# Reviewing a nanobody interface on FliW

The nanobody covers a patch of loops, with adjoining helix and strand, on the flagellar assembly factor FliW from Planctomycetia. Leucines, valines and a proline lie there among charged side chains.

Target sequence: MLLNSRFLGELNCNDDQVVEFPTGMIGLSSYHQWALIEDPVDHRISWLQSVGSFEIALPLIRPKDEIEQYDVRVSPELLQPLQLADSDRLGVYSVVEAYGLNQICTNLRAPVLINLDRHLGVQVVTNDEQPMQLELIGFAVNFRKSA

Starting binder: QVQLQESGGGLVQAGGSLRLSCAASGSISSVPGKGWYRQAPGKEREFVAGIAFRGRTKYADSVKGRFTISRDNAKNTVYLQMNSLKPEDTAVYYCAVDAYYRYNSVGEDEDDYGYWGQGTQVTVSS

Numbering is sequential along each chain, with no antibody scheme. The binder's CDR1 meets target Pro76, its CDR2 lies against the loop from Leu84 to Asp88, and its CDR3 follows the stretch from Asp71 to Val74.

All structures are predicted, and each effect comes from comparing computed interfaces rather than from measurement. Each mutant is built on and compared with the reference, meaning the best design so far.

## CDR3 along the target backbone

Y101F removes the hydroxyl from binder Tyr101, which contacts target Val74, Leu79 and Leu90. The model suggests that the edit leaves affinity higher than before. Phe101 keeps those contacts and the backbone hydrogen bond to Val74, although binder Val31 leaves target Pro76. These nonpolar neighbours probably suit a ring without a polar tip. This mutant becomes the reference.

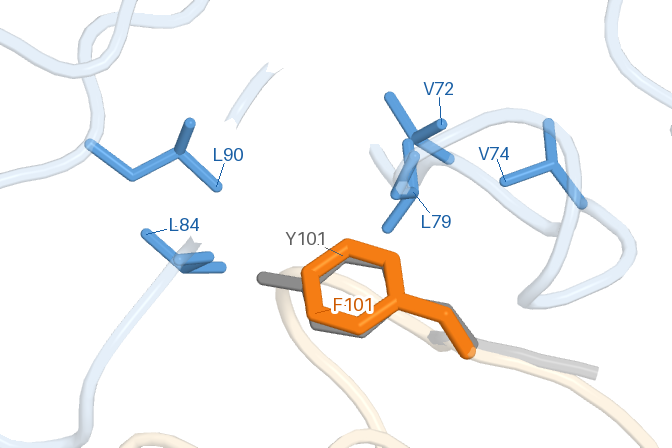
Y101F, with the old side chain gray, the new one orange, and target Val74, Leu79 and Leu90 blue. In every panel, a dashed line is a polar contact in that particular model; the discussion ignores those that don't recur across predictions.

R54G, Y100F and F101Q alter binder Arg54, which grazes target Asp88 and Leu90, and two rings touching target Val74. Together they make predicted binding far weaker. No reliable pose emerges. A polar glutamine among leucines is a plausible cause, but no edit is isolated.

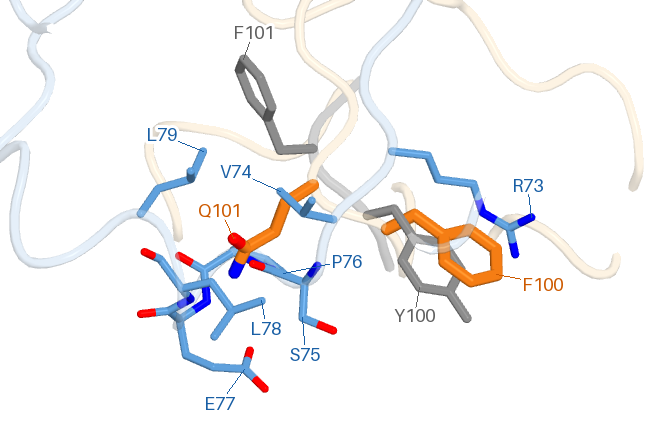
F101Q and Y100F laid onto the reference pose, near target Arg73, Val74 and Leu79.

G33A, F101Y and Y103F enlarge binder Gly33, which has no steady contact, restore the hydroxyl at 101, and remove it from Tyr103, which touches target Val72, Leu90 and Val92. As for this trio, the binder ends up binding far worse in the model. Its placement is uncertain, so contacts cannot explain the drop.

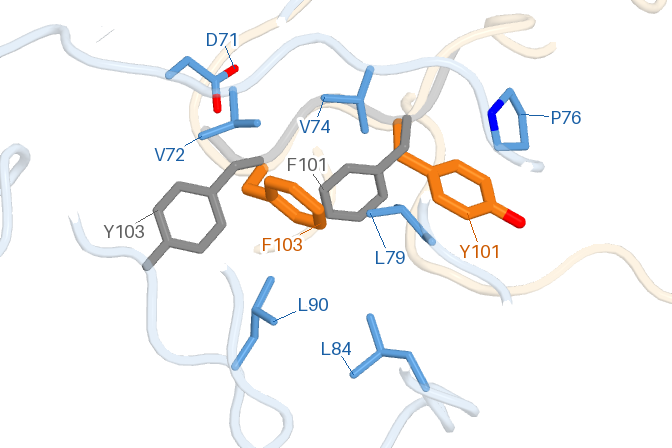
F101Y and Y103F beside target Val72, Val74 and Leu90.

R102T replaces binder Arg102, whose positive charge sits near that of target Arg73. The prediction: a much worse binder. Thr102 rests against Arg73 without the repulsion, but elsewhere the binder's Pro32 loses target Pro76, its Phe53 trades Ala85 for Leu90, and its framework Asn73 loses a hydrogen bond to Asp86. A shift across the interface may outweigh the local relief.

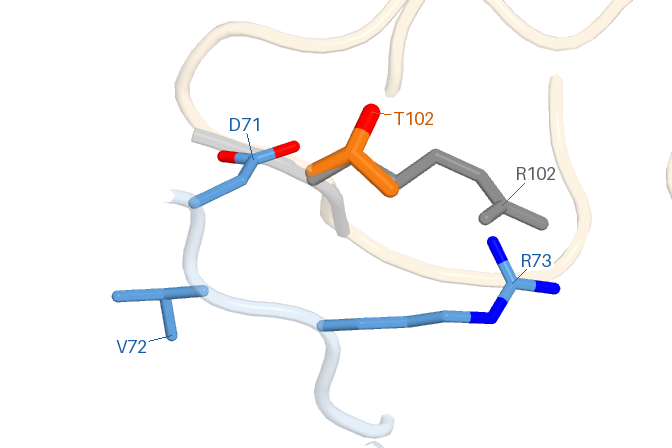
R102T beside target Asp71, Val72 and Arg73.

F101Y, N104D and D112S restore the hydroxyl and replace binder Asn104, hydrogen-bonded to the backbone of target Tyr70, and binder Asp112, salt-bridged to target Arg73. Predicted affinity for this mutant goes down. Asp104 pairs with target Lys64, but the Tyr70 bond, the Arg73 bridge and the ring's contact with target Leu90 disappear, probably costing more than the new pair supplies.

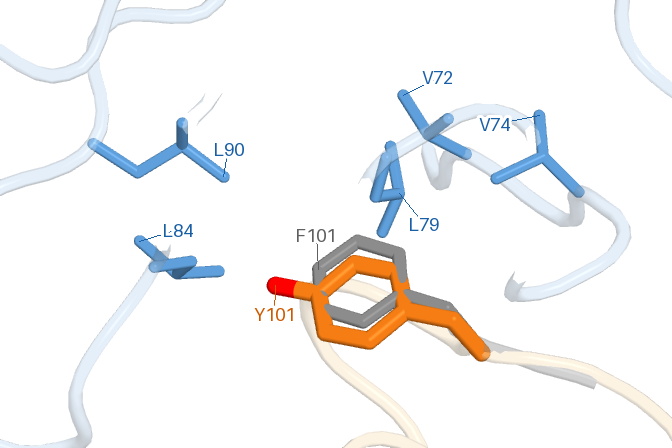
F101Y among target Val74, Leu79 and Leu90.

## The charged residues facing CDR2 and CDR3

R54N, S105P and D112T replace the binder's lightly engaged Arg54, its Ser105, which hydrogen-bonds to target Asp71 through backbone and side chain, and its partner for target Arg73. The model suggests that they leave affinity far lower, and it finds no dependable pose. Proline has neither a backbone NH nor a hydroxyl to offer Asp71, which may contribute.

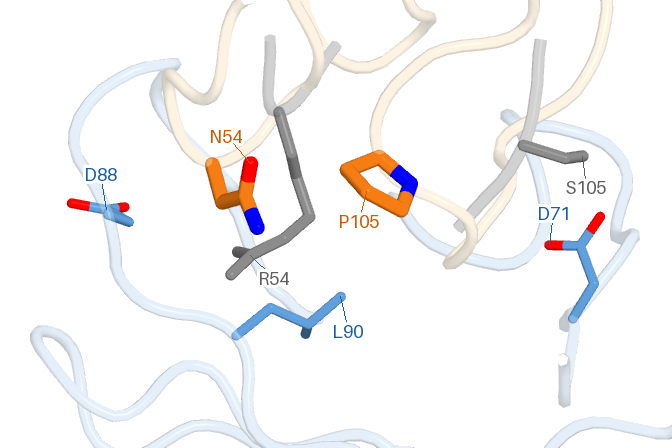
R54N and S105P with target Asp71, Asp88 and Leu90.

Y103E puts an acid in place of the binder ring lying on target Val72, Leu90 and Val92. It makes predicted binding little different, and the reference keeps tyrosine. Glu103 retains both backbone hydrogen bonds and forms a salt bridge with target Lys64, but loses Leu90 and approaches the negative target Asp71. Gains and costs plausibly cancel.

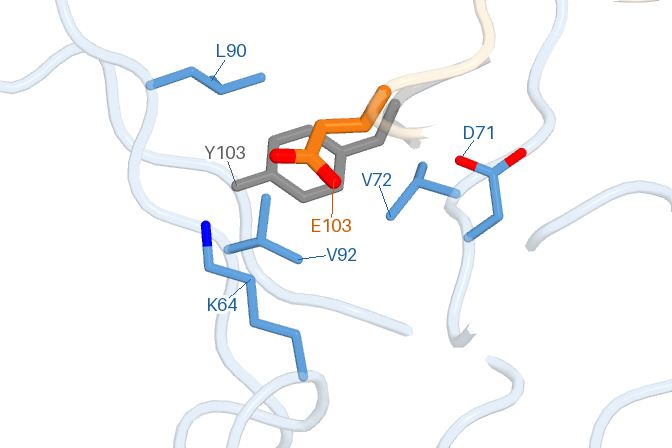
Y103E with target Lys64, Asp71 and Val92.

F53Y, S105K and D112N change binder Phe53, which lies against target Leu84, Ala85 and Asp86, and the side chains bonded to target Asp71 and Arg73. With these, the binder is expected to end up binding far worse. Tyr53 keeps Leu84 and bonds to the backbone of target Asp88, Lys105 loses the side-chain bond to Asp71, and Asn112 holds Arg73 by only a hydrogen bond. Weaker CDR3 anchoring may be responsible.

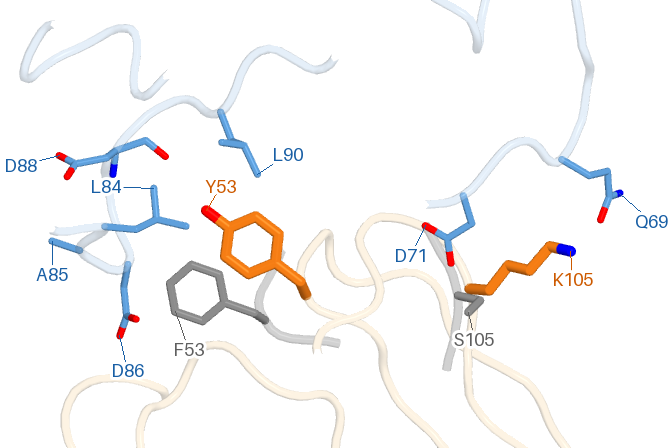
F53Y and S105K with target Asp71, Leu84 and Asp88.

## The binder's aromatic side chains

F101S removes the binder ring that sits among target Val74, Leu79 and Leu90. The computed result: a far worse binder. The model cannot place it with confidence. Serine is presumably too small and polar for this hydrophobic site, and since the edit stands alone, it points to Phe101 as an anchor.

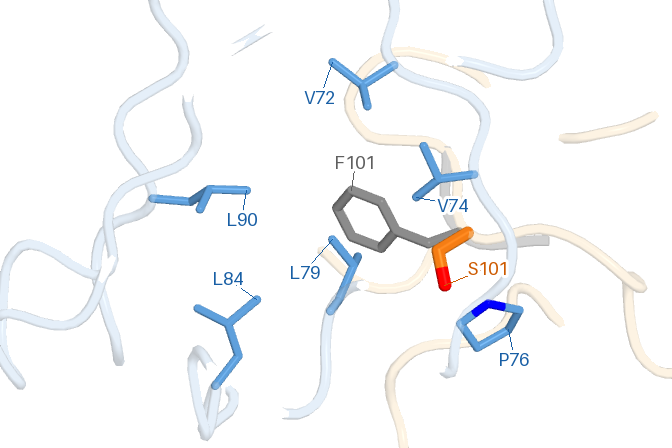
F101S among target Val74, Leu79 and Leu90.

F53K swaps the CDR2 ring on target Leu84, Ala85 and Asp86 for a flexible cation. Predicted affinity for the mutant goes down. Lys53 keeps Leu84 and binds Asp86 through a salt bridge and a hydrogen bond to its backbone, but loses Ala85. Charge pairing apparently does not replace a ring's broad contact.

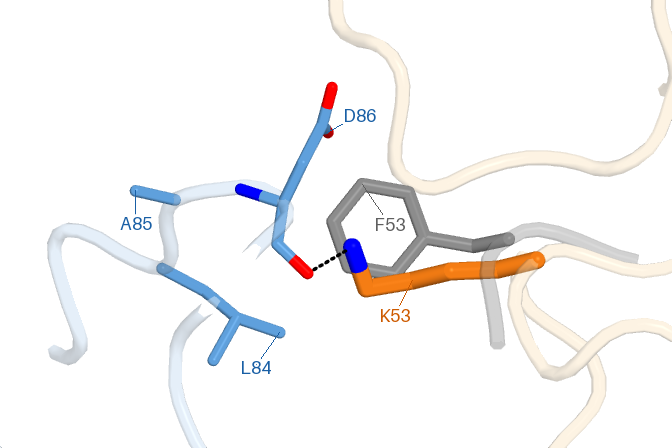
F53K against target Leu84, Ala85 and Asp86.

Y100N shortens binder Tyr100, which touches target Arg73 and Val74 and hydrogen-bonds to the former. The model suggests that this leaves affinity lower. Asn100 still touches both but lacks the hydrogen bond, probably because it has less reach than tyrosine.

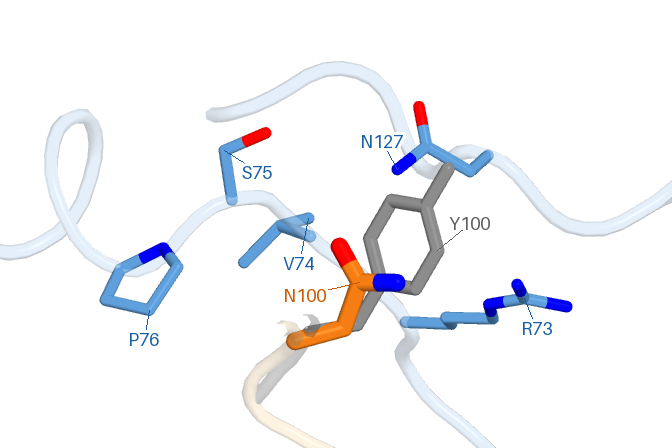
Y100N near target Arg73, Val74 and Asn127.

## Around target Pro76 and Asp71

P32R, F101M and N104H replace binder Pro32 on target Pro76, the ring among the leucines, and the asparagine beside target Tyr70 and Asp71. They make modelled binding much weaker. Arg32 still meets Pro76, and His104 touches target Lys64 but loses the Tyr70 bond. Met101 packs against target Leu79 alone, so poorer filling of that site is one likely contributor.

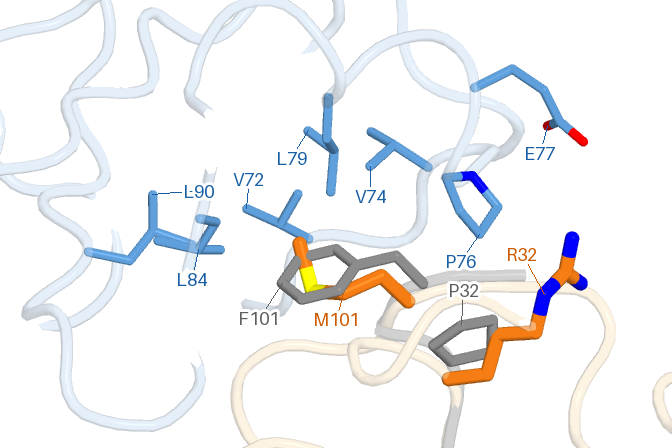
F101M and P32R with target Pro76, Leu79 and Leu90.

S29A removes the hydroxyl of binder Ser29, which only brushes target Pro76. As for this edit, the binder is predicted to end up binding worse. Ala29 has no steady contact. Binder Ile28 reaches Pro76, while binder Phe53 and Tyr103 lose packing with target Ala85 and Val72, respectively. Local contacts explain little, so the effect may be indirect.

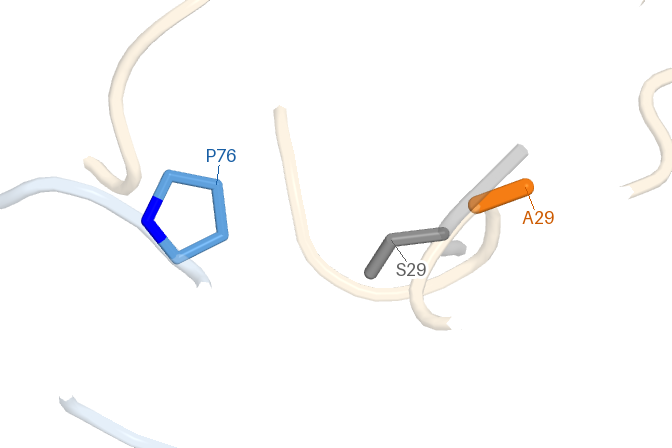
S29A near target Pro76.

P32H, R102F and S105A alter the binder residues beside target Pro76, Arg73 and Asp71, respectively. The model's verdict: a much worse binder. There is no trustworthy pose to inspect. Alanine cannot make serine's side-chain bond to Asp71, but its share of the loss is unknown.

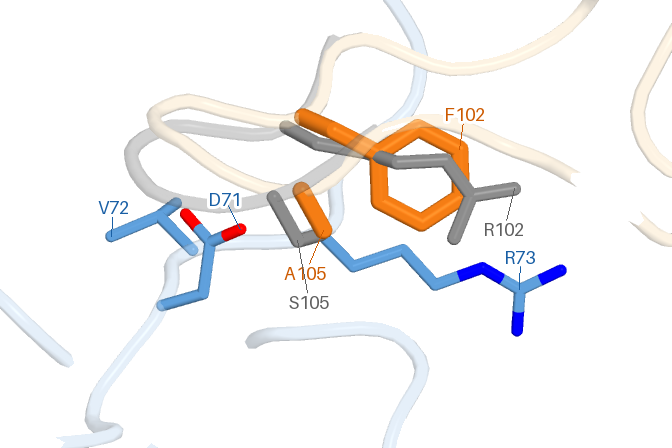
R102F and S105A along target Asp71, Val72 and Arg73.

N104G removes the binder side chain that lies on target Asp71 and bonds to the Tyr70 backbone. Predicted affinity for this mutant falls. Gly104 keeps only its backbone hydrogen bond to Asp71, and the lost contacts and added flexibility may together loosen CDR3.

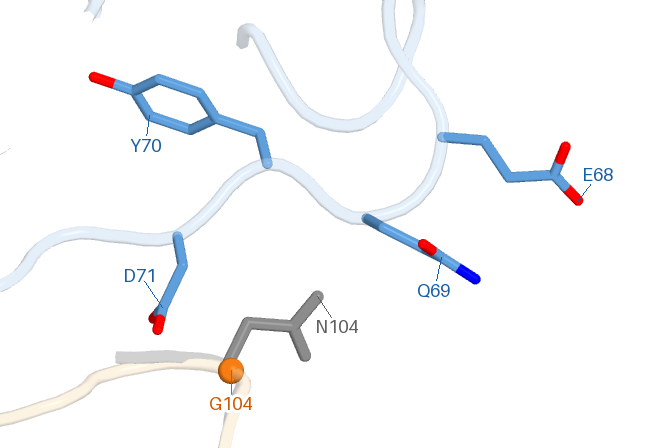
N104G beside target Tyr70 and Asp71.

## Both sides of target Leu90, and the CDR1 edge

F53Y, R102Q and Y103N change the binder's ring on target Leu84, its arginine near target Arg73, and its ring on target Leu90 and Val92. The model suggests that they leave affinity far lower than before. It settles on no convincing pose, so the cause remains unresolved.

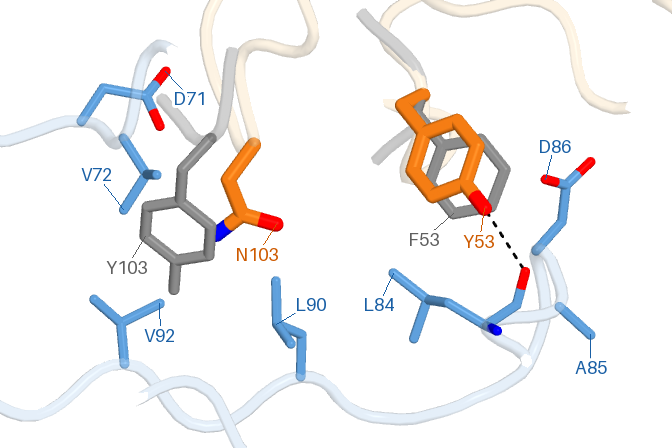
Y103N and F53Y with target Leu84, Leu90 and Val92.

F53W, R102T and Y103E replace those same three binder residues, with the same target neighbours. They make predicted binding stronger, and all three enter the reference. Trp53 spans target Leu84, Asp86 and Leu90, Thr102 touches Arg73, and Glu103 pairs with Lys64 and touches Leu90, though its backbone bond to Val72 is gone. Binder Asp98 gains a salt bridge to target Arg73 and binder Tyr100 a hydrogen bond to target Asn127, while binder Asn104 loses its Tyr70 bond.

Alone, R102T is strongly unfavorable and Y103E about neutral, and F53W is never tested singly. The larger ring may support a pose that suits the other two, but the credit belongs to the combination.

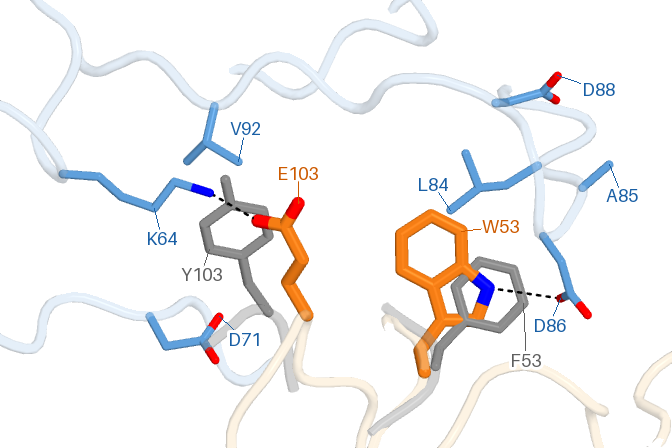
Y103E and F53W with target Lys64, Leu84 and Asp86.

P32L replaces the CDR1 proline resting on target Pro76. With this edit, the binder ends up binding better in the model, and the mutant becomes the reference. Leu32 keeps Pro76 and binder Val31 gains target Leu84 and Ala85, although binder Ser29 leaves Pro76 and the Asp98 salt bridge is lost. Releasing proline's backbone constraint may let CDR1 settle against the target.

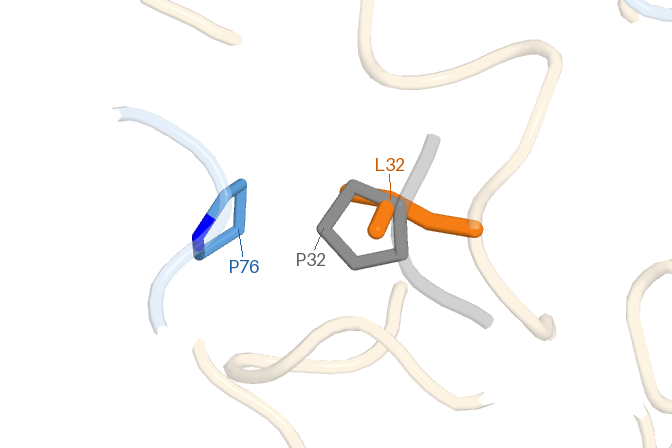
P32L beside target Pro76.

## What this surface asks of a binder

The best design carries P32L, F53W, Y101F, R102T and Y103E. It is predicted to bind far better than the start, with a confidently modelled interface.

Final binder: QVQLQESGGGLVQAGGSLRLSCAASGSISSVLGKGWYRQAPGKEREFVAGIAWRGRTKYADSVKGRFTISRDNAKNTVYLQMNSLKPEDTAVYYCAVDAYFTENSVGEDEDDYGYWGQGTQVTVSS

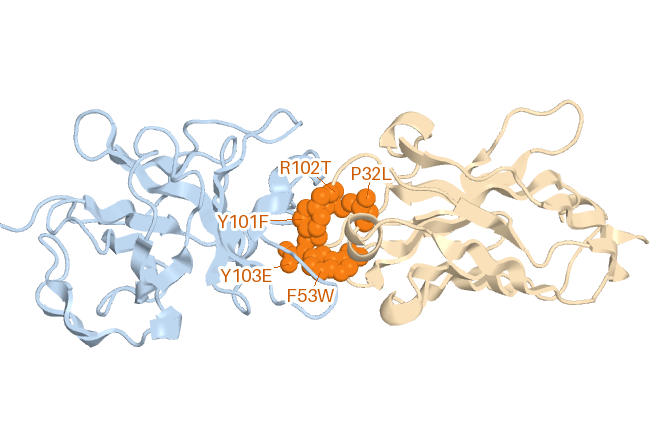
The final complex, with the target pale blue, the binder pale orange and side chains that differ from the start as orange spheres.

The predictions favor two aromatic anchors on the binder. Position 101 suits phenylalanine, which in the final design contacts target Val72, Val74, Leu79, Leu84 and Leu90. Position 53 suits a large ring, with tryptophan favored in company with Thr102 and Glu103, the latter pairing with target Lys64.

Around these, the predictions favor binder Leu32 on target Pro76, Tyr100 against target Arg73 and Asn127, and Asn104 and Ser105 hydrogen-bonded to target Asp71. Binder Asp112 keeps its bridge to Arg73, although neither it nor Ser105 is tested alone.

They disfavor a small polar residue at 101, lysine at 53, and trimming the side chains at 29, 100 or 104. A new salt bridge or a relieved repulsion does not by itself improve predicted binding here, so charge edits are best judged together with the packing around them.